The target is an SCP-2 sterol transfer family protein from Actinomycetota: MATVEEVDAVLWQLLGRFGEVDEDLRALLPSRRTIEARCPDLDYVRHAEWRQGELFVLDEAPPRRADIRISMVSDDLVAIANGELAFSRAYASNRVRLDASMTDLLRLRAVL

The starting design is a 69-residue minibinder: MSEMKLRIKMYKRPIEAVEEGKAEEFAIEFLNNPEYEKYVEKMKKAYEEYLKSDETPDEALVRFFFKNF

Predicted complex (target, then binder):
């Protein structure tokens, strides 16, 4: 089990990679989405907003259910950040839970 | 074509297909596209698994892309 400090550092590192998405890939992404990331083993929850190629940290939960909700145990998040576990493989093996539209899931796979 | 350009092209059509409710039609198009020859066996296997499952065609297509790409 990772610490909250460890998870926080790697979460923003991973989310920051979306800001470096190639311009051509960006055309696949929606103009705006709210994101919720959870590590249930730590009671850890963070929110972000994707807007036109940039990711913004949200200090509070958005007023509506997030468009994309991601949940995984803290050790898996760290393993993904370290390159030890591929995100797509974690999803396919039910280690990561994604709650998003089918089209948003395909968009996530294209960029991840 | 660069690897990135191919990847974008590969995902643009299935996103459109899911929006239109044509995931099975997309699978047929995929199997007949020579650009995807090396993925054909994976798609056939995924389709066989889909037929035995309770998944919707859209869910199966998403799982296919997460598992194999």
């Amino acid at each position: 089990m990772a610490t909250v400090e460890e998870v926080d550092a790697v979460l923003w590192q991973l989310l920051g990679r979306f800001g470096e998405v190639d311009e051509d890939l960006r055309a696949l992404l929606p103009s705006r989405r709210t994101i919720e990331a959870r590590c249930p083993d730590l009671d850890y929850v963070r929110h972000a907003e994707w807007r036109q190629g940039e990711l913004f940290v949200l200090d509070e939960a958005p007023p509506r259910r997030a468009d994309i909700r991601i949940s995984m145990v803290s050790d898996d998040l760290v393993a993904i950040a370290n390159g030890e576990l591929a995100f797509s493989r974690a999803y396919a093996s039910n280690r990561v839970r994604l709650d998003a539209s089918m089209t948003d899931l395909l968009r996530l796979r294209a960029v991840l | 074509m660069s690897e990135m350009k191919l990847r974008i092209k590969m995902y643009k059509r299935p996103i459109e297909a899911v929006e239109e409710g044509k995931a099975e039609e997309f699978a047929i198009e995929f199997l007949n596209n020579p650009e995807y020859e090396k993925y054909v066996e994976k798609m056939k296997k995924a389709y066989e698994e889909y037929l035995k499952s309770d998944e919707t065609p859209d869910e199966a297509l998403v799982r296919f892309f997460f598992k194999n790409f």

The site is mostly helical. Target residues Met102 to Ala110 form its centre, with Asp22, Asp24, Leu25 and Leu28 on one side and Phe87, Ser88, Tyr91 and Leu98 on the other. The binder meets this surface with helices 1 and 4.

All structures and changes in binding here are computed, and none has been confirmed by measurement. Each mutant is compared with the parent, meaning the best design so far.

What does F66W, in binder helix 4, do to the starting design?

Prediction: The mutant is predicted to bind more tightly and becomes the parent. Like phenylalanine, Trp66 lies against target Phe87, Ser88, Tyr91, Leu98 and Arg109. It also reaches target Leu108 and trades a packing contact with Leu105 for a hydrogen bond to that residue's backbone. The larger ring and its NH donor probably outweigh the contacts that binder Ile15 and Glu19 lose with target Thr103.

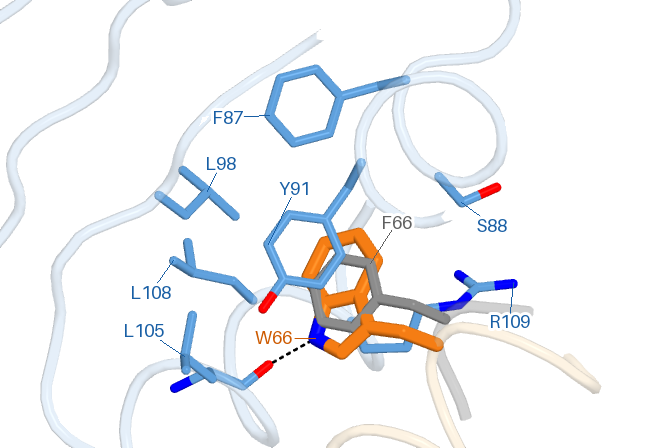
F66W, with the old side chain in gray, the new in orange, and target residues including Tyr91, Leu105 and Leu108 in blue. In every panel, a dashed line is a polar contact in that particular model; the text counts only contacts that most of the models share.

How does V18N, in binder helix 1, compare?

Prediction: It is a poorer predicted binder and is dropped. Val18 touches target Thr103 and Leu106, whereas Asn18 keeps only Leu106, although binder Glu19 picks up Thr103. A polar amide probably suits this largely nonpolar spot less well than valine's methyl groups.

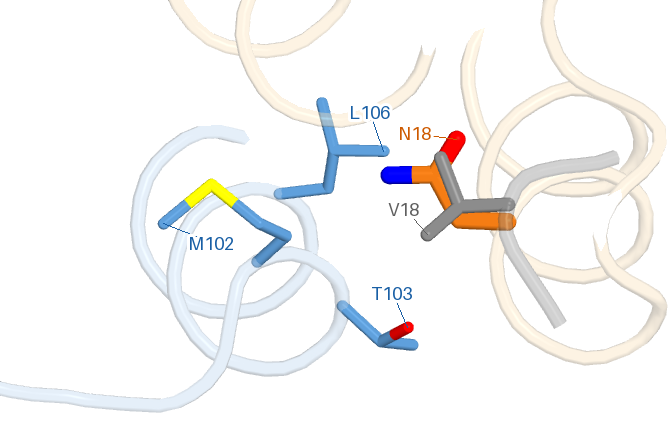
V18N beside target Met102, Thr103 and Leu106.

What happens when W66Y puts a phenol in place of the binder's indole?

Prediction: Predicted binding is about the same, so Trp66 stays. Tyr66 gives up target Phe87 and Leu108, but rests against Leu105 and still hydrogen-bonds to its backbone. Either large aromatic side chain seems to serve, perhaps because each carries a donor.

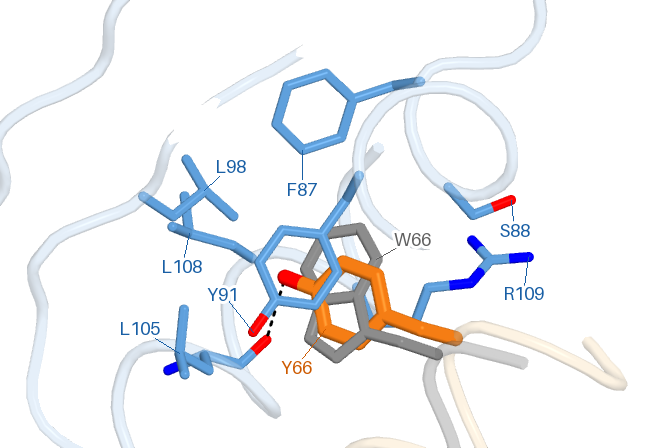
W66Y among target residues including Phe87, Tyr91, Leu105 and Leu108.

What is the effect of Y11D in binder helix 1?

Prediction: This mutant is predicted to bind more weakly, and the parent stands. Tyr11 lies against target Arg109 and Ala110, while Asp11 reaches only Ala110 and forms no salt bridge with the arginine. The cost could come from the lost contact, an unpaired charge or aspartate's low helix propensity.

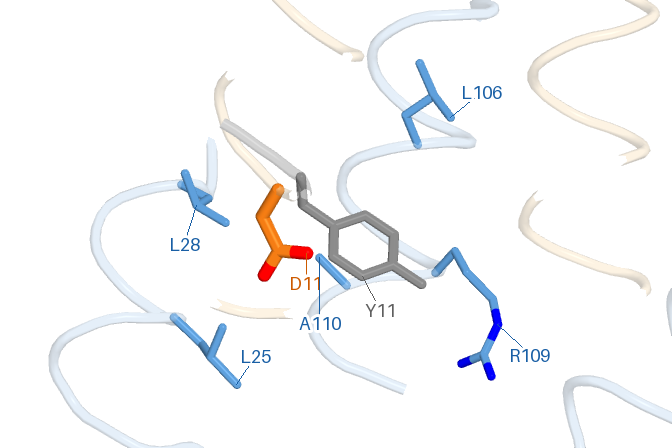
Y11D with target Leu25, Leu28, Leu106, Arg109 and Ala110.

How does the binder respond to I15D, one helical turn along?

Prediction: It is a far poorer predicted binder, and the swap is discarded. Ile15 contacts target Leu106 and Arg107. The mutant cannot be placed reliably on the target, so its contacts are unknown, but burying a carboxylate against leucine would probably be costly even with arginine nearby.

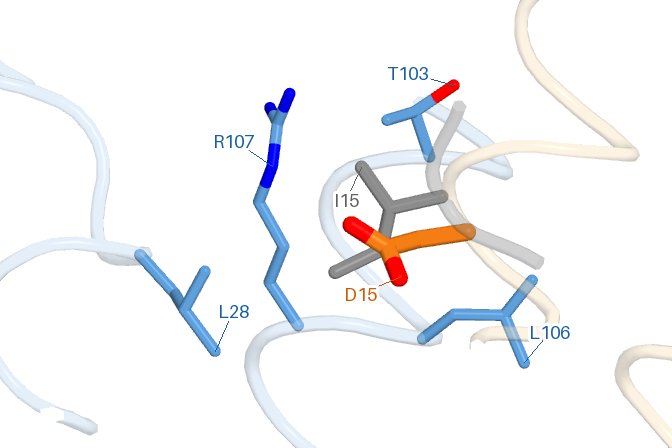
I15D with target Leu28, Thr103, Leu106 and Arg107.

What follows from W66H, which gives the binder an imidazole ring?

Prediction: Binding is predicted to be much weaker, so Trp66 remains. No dependable model of the complex emerges. Histidine can donate a hydrogen bond, but it is smaller and more polar than tryptophan or tyrosine, and may cover too little of the surface around target Tyr91 and Leu98.

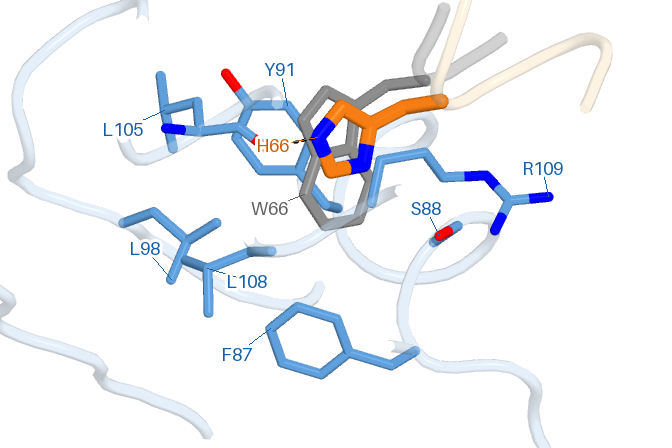
W66H with target residues including Tyr91, Leu98 and Leu105.

Does A60L, in binder helix 4, make a difference?

Prediction: The mutant is a better predicted binder, making A60L+F66W the parent. Neither Ala60 nor Leu60 has a consistent contact with the target, though binder Trp66 now reaches target Leu112. Leucine may adjust the binder's own packing, but the contacts do not establish a cause.

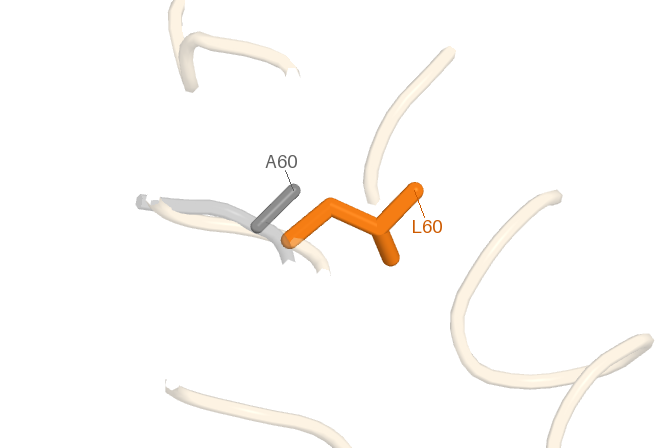
A60L, with no target residue close enough to be drawn.

What does V62M, also in binder helix 4, do?

Prediction: It is predicted to bind more weakly and is set aside. Met62 meets the same target residues as valine: Met102, Leu105 and Leu106. Elsewhere, binder Glu59 loses target Met102 and binder Trp66 loses target Leu112, while binder Arg7 gains a hydrogen bond to the target's Ala110 backbone and binder Lys67 meets target Ala92. The longer, more flexible side chain may shift the fit unfavorably.

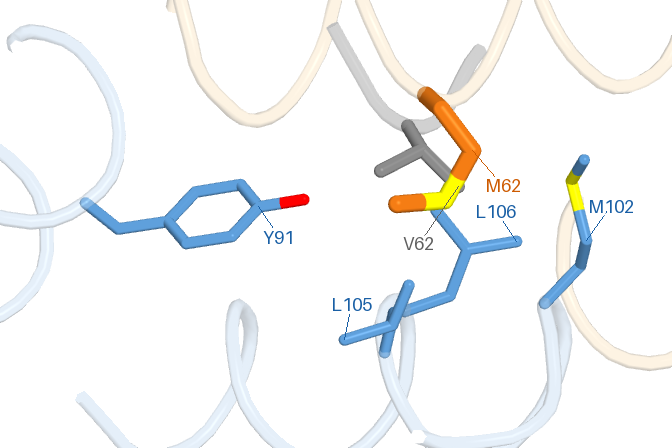
V62M beside target Tyr91, Met102, Leu105 and Leu106.

And what of V62I at the same position?

Prediction: There is little predicted change, and Val62 stays. Isoleucine also contacts target Met102, Leu105 and Leu106. Taken with methionine, this suggests that the spot suits a compact, beta-branched side chain.

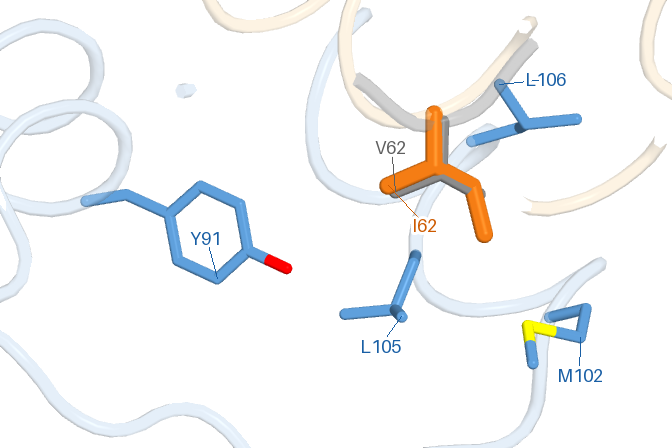
V62I beside target Tyr91, Met102, Leu105 and Leu106.

How does F69D, at the binder's C-terminus, fare?

Prediction: It is a comparable predicted binder and is not carried forward. The backbone of Phe69 hydrogen-bonds to target Arg109, whereas Asp69 has no lasting contact. Binder Arg7 gains a hydrogen bond to the target's Ala110 backbone, and binder Lys67 meets target Ala92. These gains may compensate, or the terminal bond may matter little.

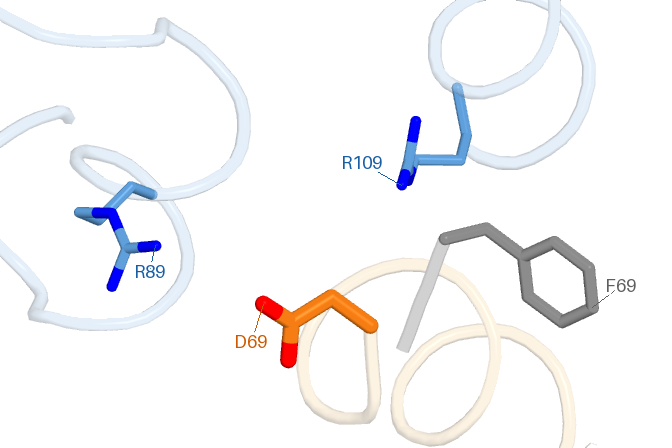
F69D with target Arg89 and Arg109.

What happens with Y11Q, which puts an amide in binder helix 1?

Prediction: The mutant is predicted to bind about as tightly as the parent, which keeps Tyr11. Gln11 retains target Ala110 and loses Arg109, just as aspartate does. That lost contact is therefore unlikely to explain Y11D by itself, and aspartate's charge, shortness or poor fit to a helix is a likelier cause.

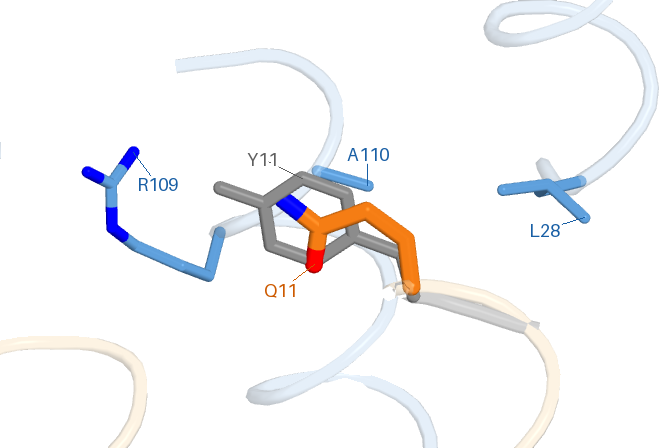
Y11Q with target Leu28, Arg109 and Ala110.

What does K67W do near the end of binder helix 4?

Prediction: Weaker binding is predicted, so Lys67 stays. Lysine only grazes target Ala92, while tryptophan settles against it. This added contact does not explain the result; losing a charged, well-solvated side chain at the rim may be responsible.

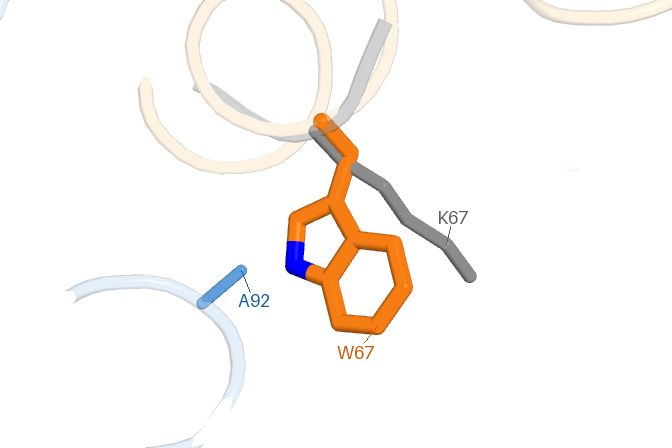
K67W beside target Ala92.

How does F69V compare with the parent?

Prediction: Predicted binding is essentially level, and the parent is retained. Binder Val69 keeps the hydrogen bond to target Arg109, which comes from the binder's backbone and needs no ring. Together with F69D, this suggests that the terminal side chain contributes little.

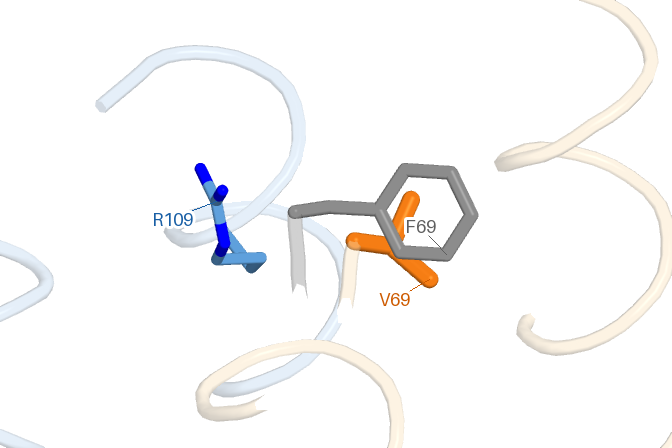
F69V beside target Arg109.

What comes of reversing a charge in binder helix 1 with K12E?

Prediction: The mutant is a similar predicted binder, and Lys12 stays. Both side chains touch target Leu28, probably through their methylene groups, which would explain the indifference to charge. Binder Arg7 gains a hydrogen bond to the target's Ala110 backbone, while binder Val18 loses target Leu106.

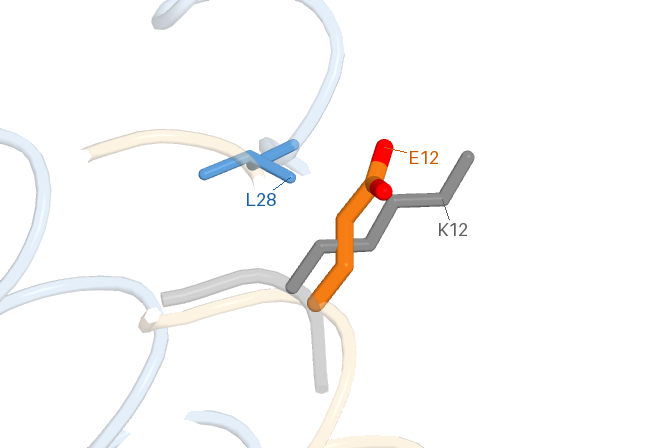
K12E beside target Leu28.

What is the effect of I15V, which shortens a binder side chain by one carbon?

Prediction: Predicted binding hardly moves, so Ile15 remains. Val15 keeps target Leu106 and Arg107 and adds Thr103. Set against I15D, this suggests that nonpolar character matters more here than exact size.

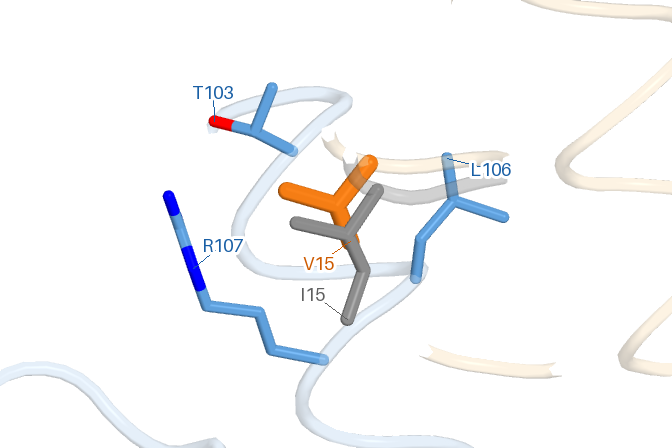
I15V with target Thr103, Leu106 and Arg107.

What happens when F65V removes a ring from binder helix 4?

Prediction: The mutant is predicted to bind more tightly, and A60L+F65V+F66W becomes the parent. Phe65 touches target Leu106 and hydrogen-bonds through its backbone to target Arg109; Val65 lacks that bond but nestles against both residues. Binder Pro14 now reaches target Leu106, and binder Tyr11 takes over from Ile8 against target Leu25. The smaller side chain may let helix 1 settle into a better position.

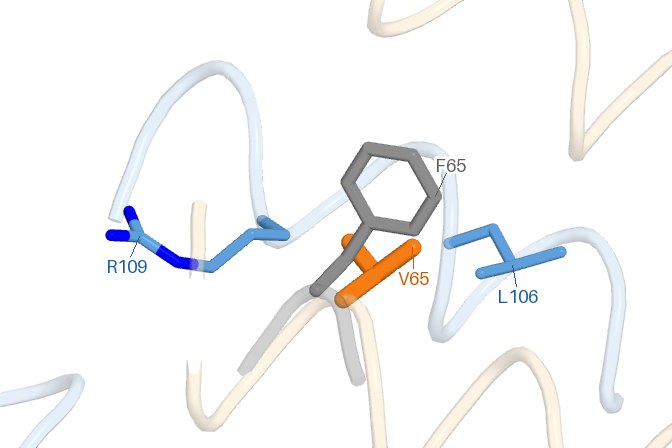
F65V beside target Leu106 and Arg109.

How does M4R, near the start of binder helix 1, fare?

Prediction: It is predicted to bind about equally well, and Met4 is kept. Methionine contacts target Asp22 and Leu25. Arginine instead forms salt bridges with target Asp22 and Asp24, while binder Ile8 regains target Leu25. Ion pairs compete with water, so they may only repay the packing given up.

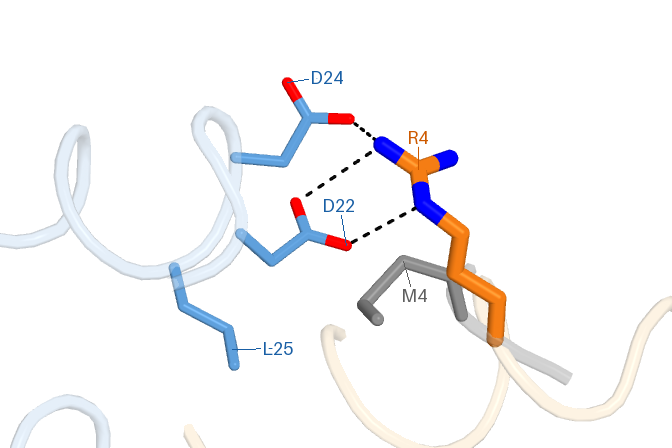
M4R with target Asp22, Asp24 and Leu25.

What does W66F, restoring the binder's starting residue, do in this parent?

Prediction: It gives a poorer predicted binder, so Trp66 stays. Phe66 touches target Leu105 but cannot hydrogen-bond to it, and it loses target Phe87, Leu108 and Leu112. Binder Ile8 also replaces Tyr11 against target Leu25. Since tyrosine matches tryptophan in an earlier parent despite less reach, the missing donor is a plausible cause.

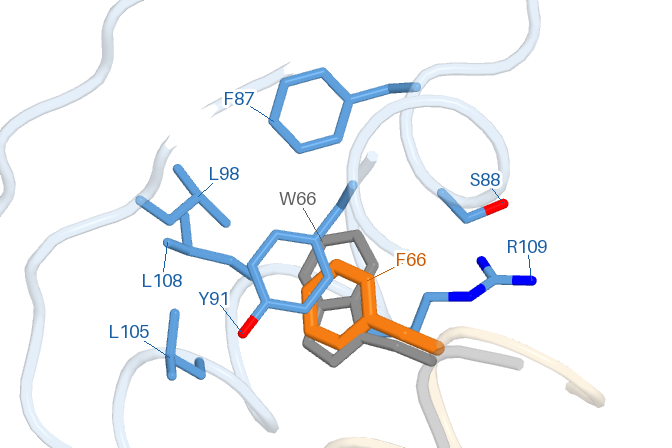
W66F among target residues including Phe87, Tyr91, Leu105 and Leu108.

What follows from L61E in binder helix 4?

Prediction: The mutant is predicted to bind far more weakly and is dropped. Leu61 only brushes target Leu106, and no trustworthy placement is found for the mutant, so contacts do not explain the loss. Leucine probably supports the binder's own core, where a charge could disturb the fold.

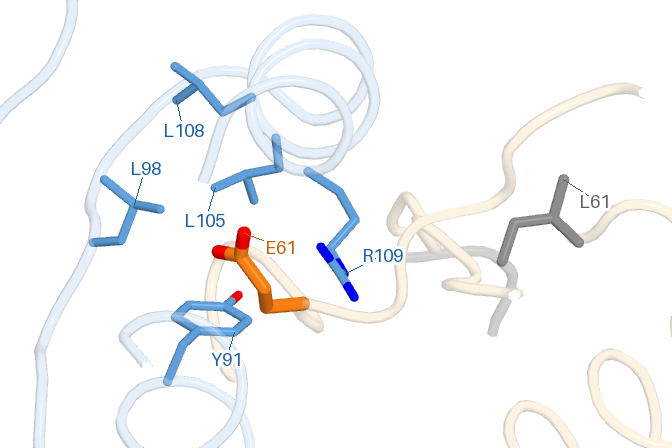
L61E laid onto the parent's pose, with target Tyr91, Leu98, Leu105, Leu108 and Arg109.

The best design overall is A60L+F65V+F66W, a far better predicted binder than the start, with a confidently modelled interface: MSEMKLRIKMYKRPIEAVEEGKAEEFAIEFLNNPEYEKYVEKMKKAYEEYLKSDETPDELLVRFVWKNF

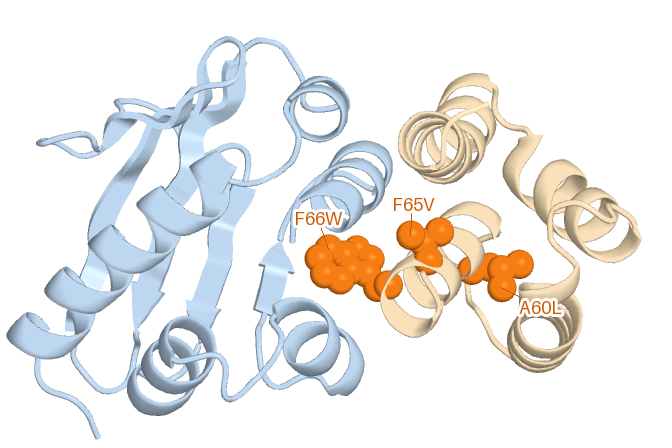
The whole final complex, with the target in pale blue, the binder in pale orange and the side chains changed by A60L+F65V+F66W as orange spheres.

Against this target, the predictions favor a large aromatic side chain with a hydrogen-bond donor at binder position 66. Tryptophan or tyrosine there can lie against target Tyr91 and Leu98 while bonding to the Leu105 backbone. Around target Leu106, they favor compact nonpolar residues on the binder: isoleucine or valine at 15 and 62, and valine at 18 and 65. Leucine is favored at binder positions 60 and 61, probably for indirect support of the interface.

The binder's other tested positions allow more choice, with similar predicted binding for arginine at 4, glutamine at 11, glutamate at 12, and valine or aspartate at 69. The predictions weigh most heavily against aspartate at 15, glutamate at 61 and histidine at 66. They also disfavor aspartate at 11, asparagine at 18, methionine at 62, phenylalanine at 65 or 66, and tryptophan at 67.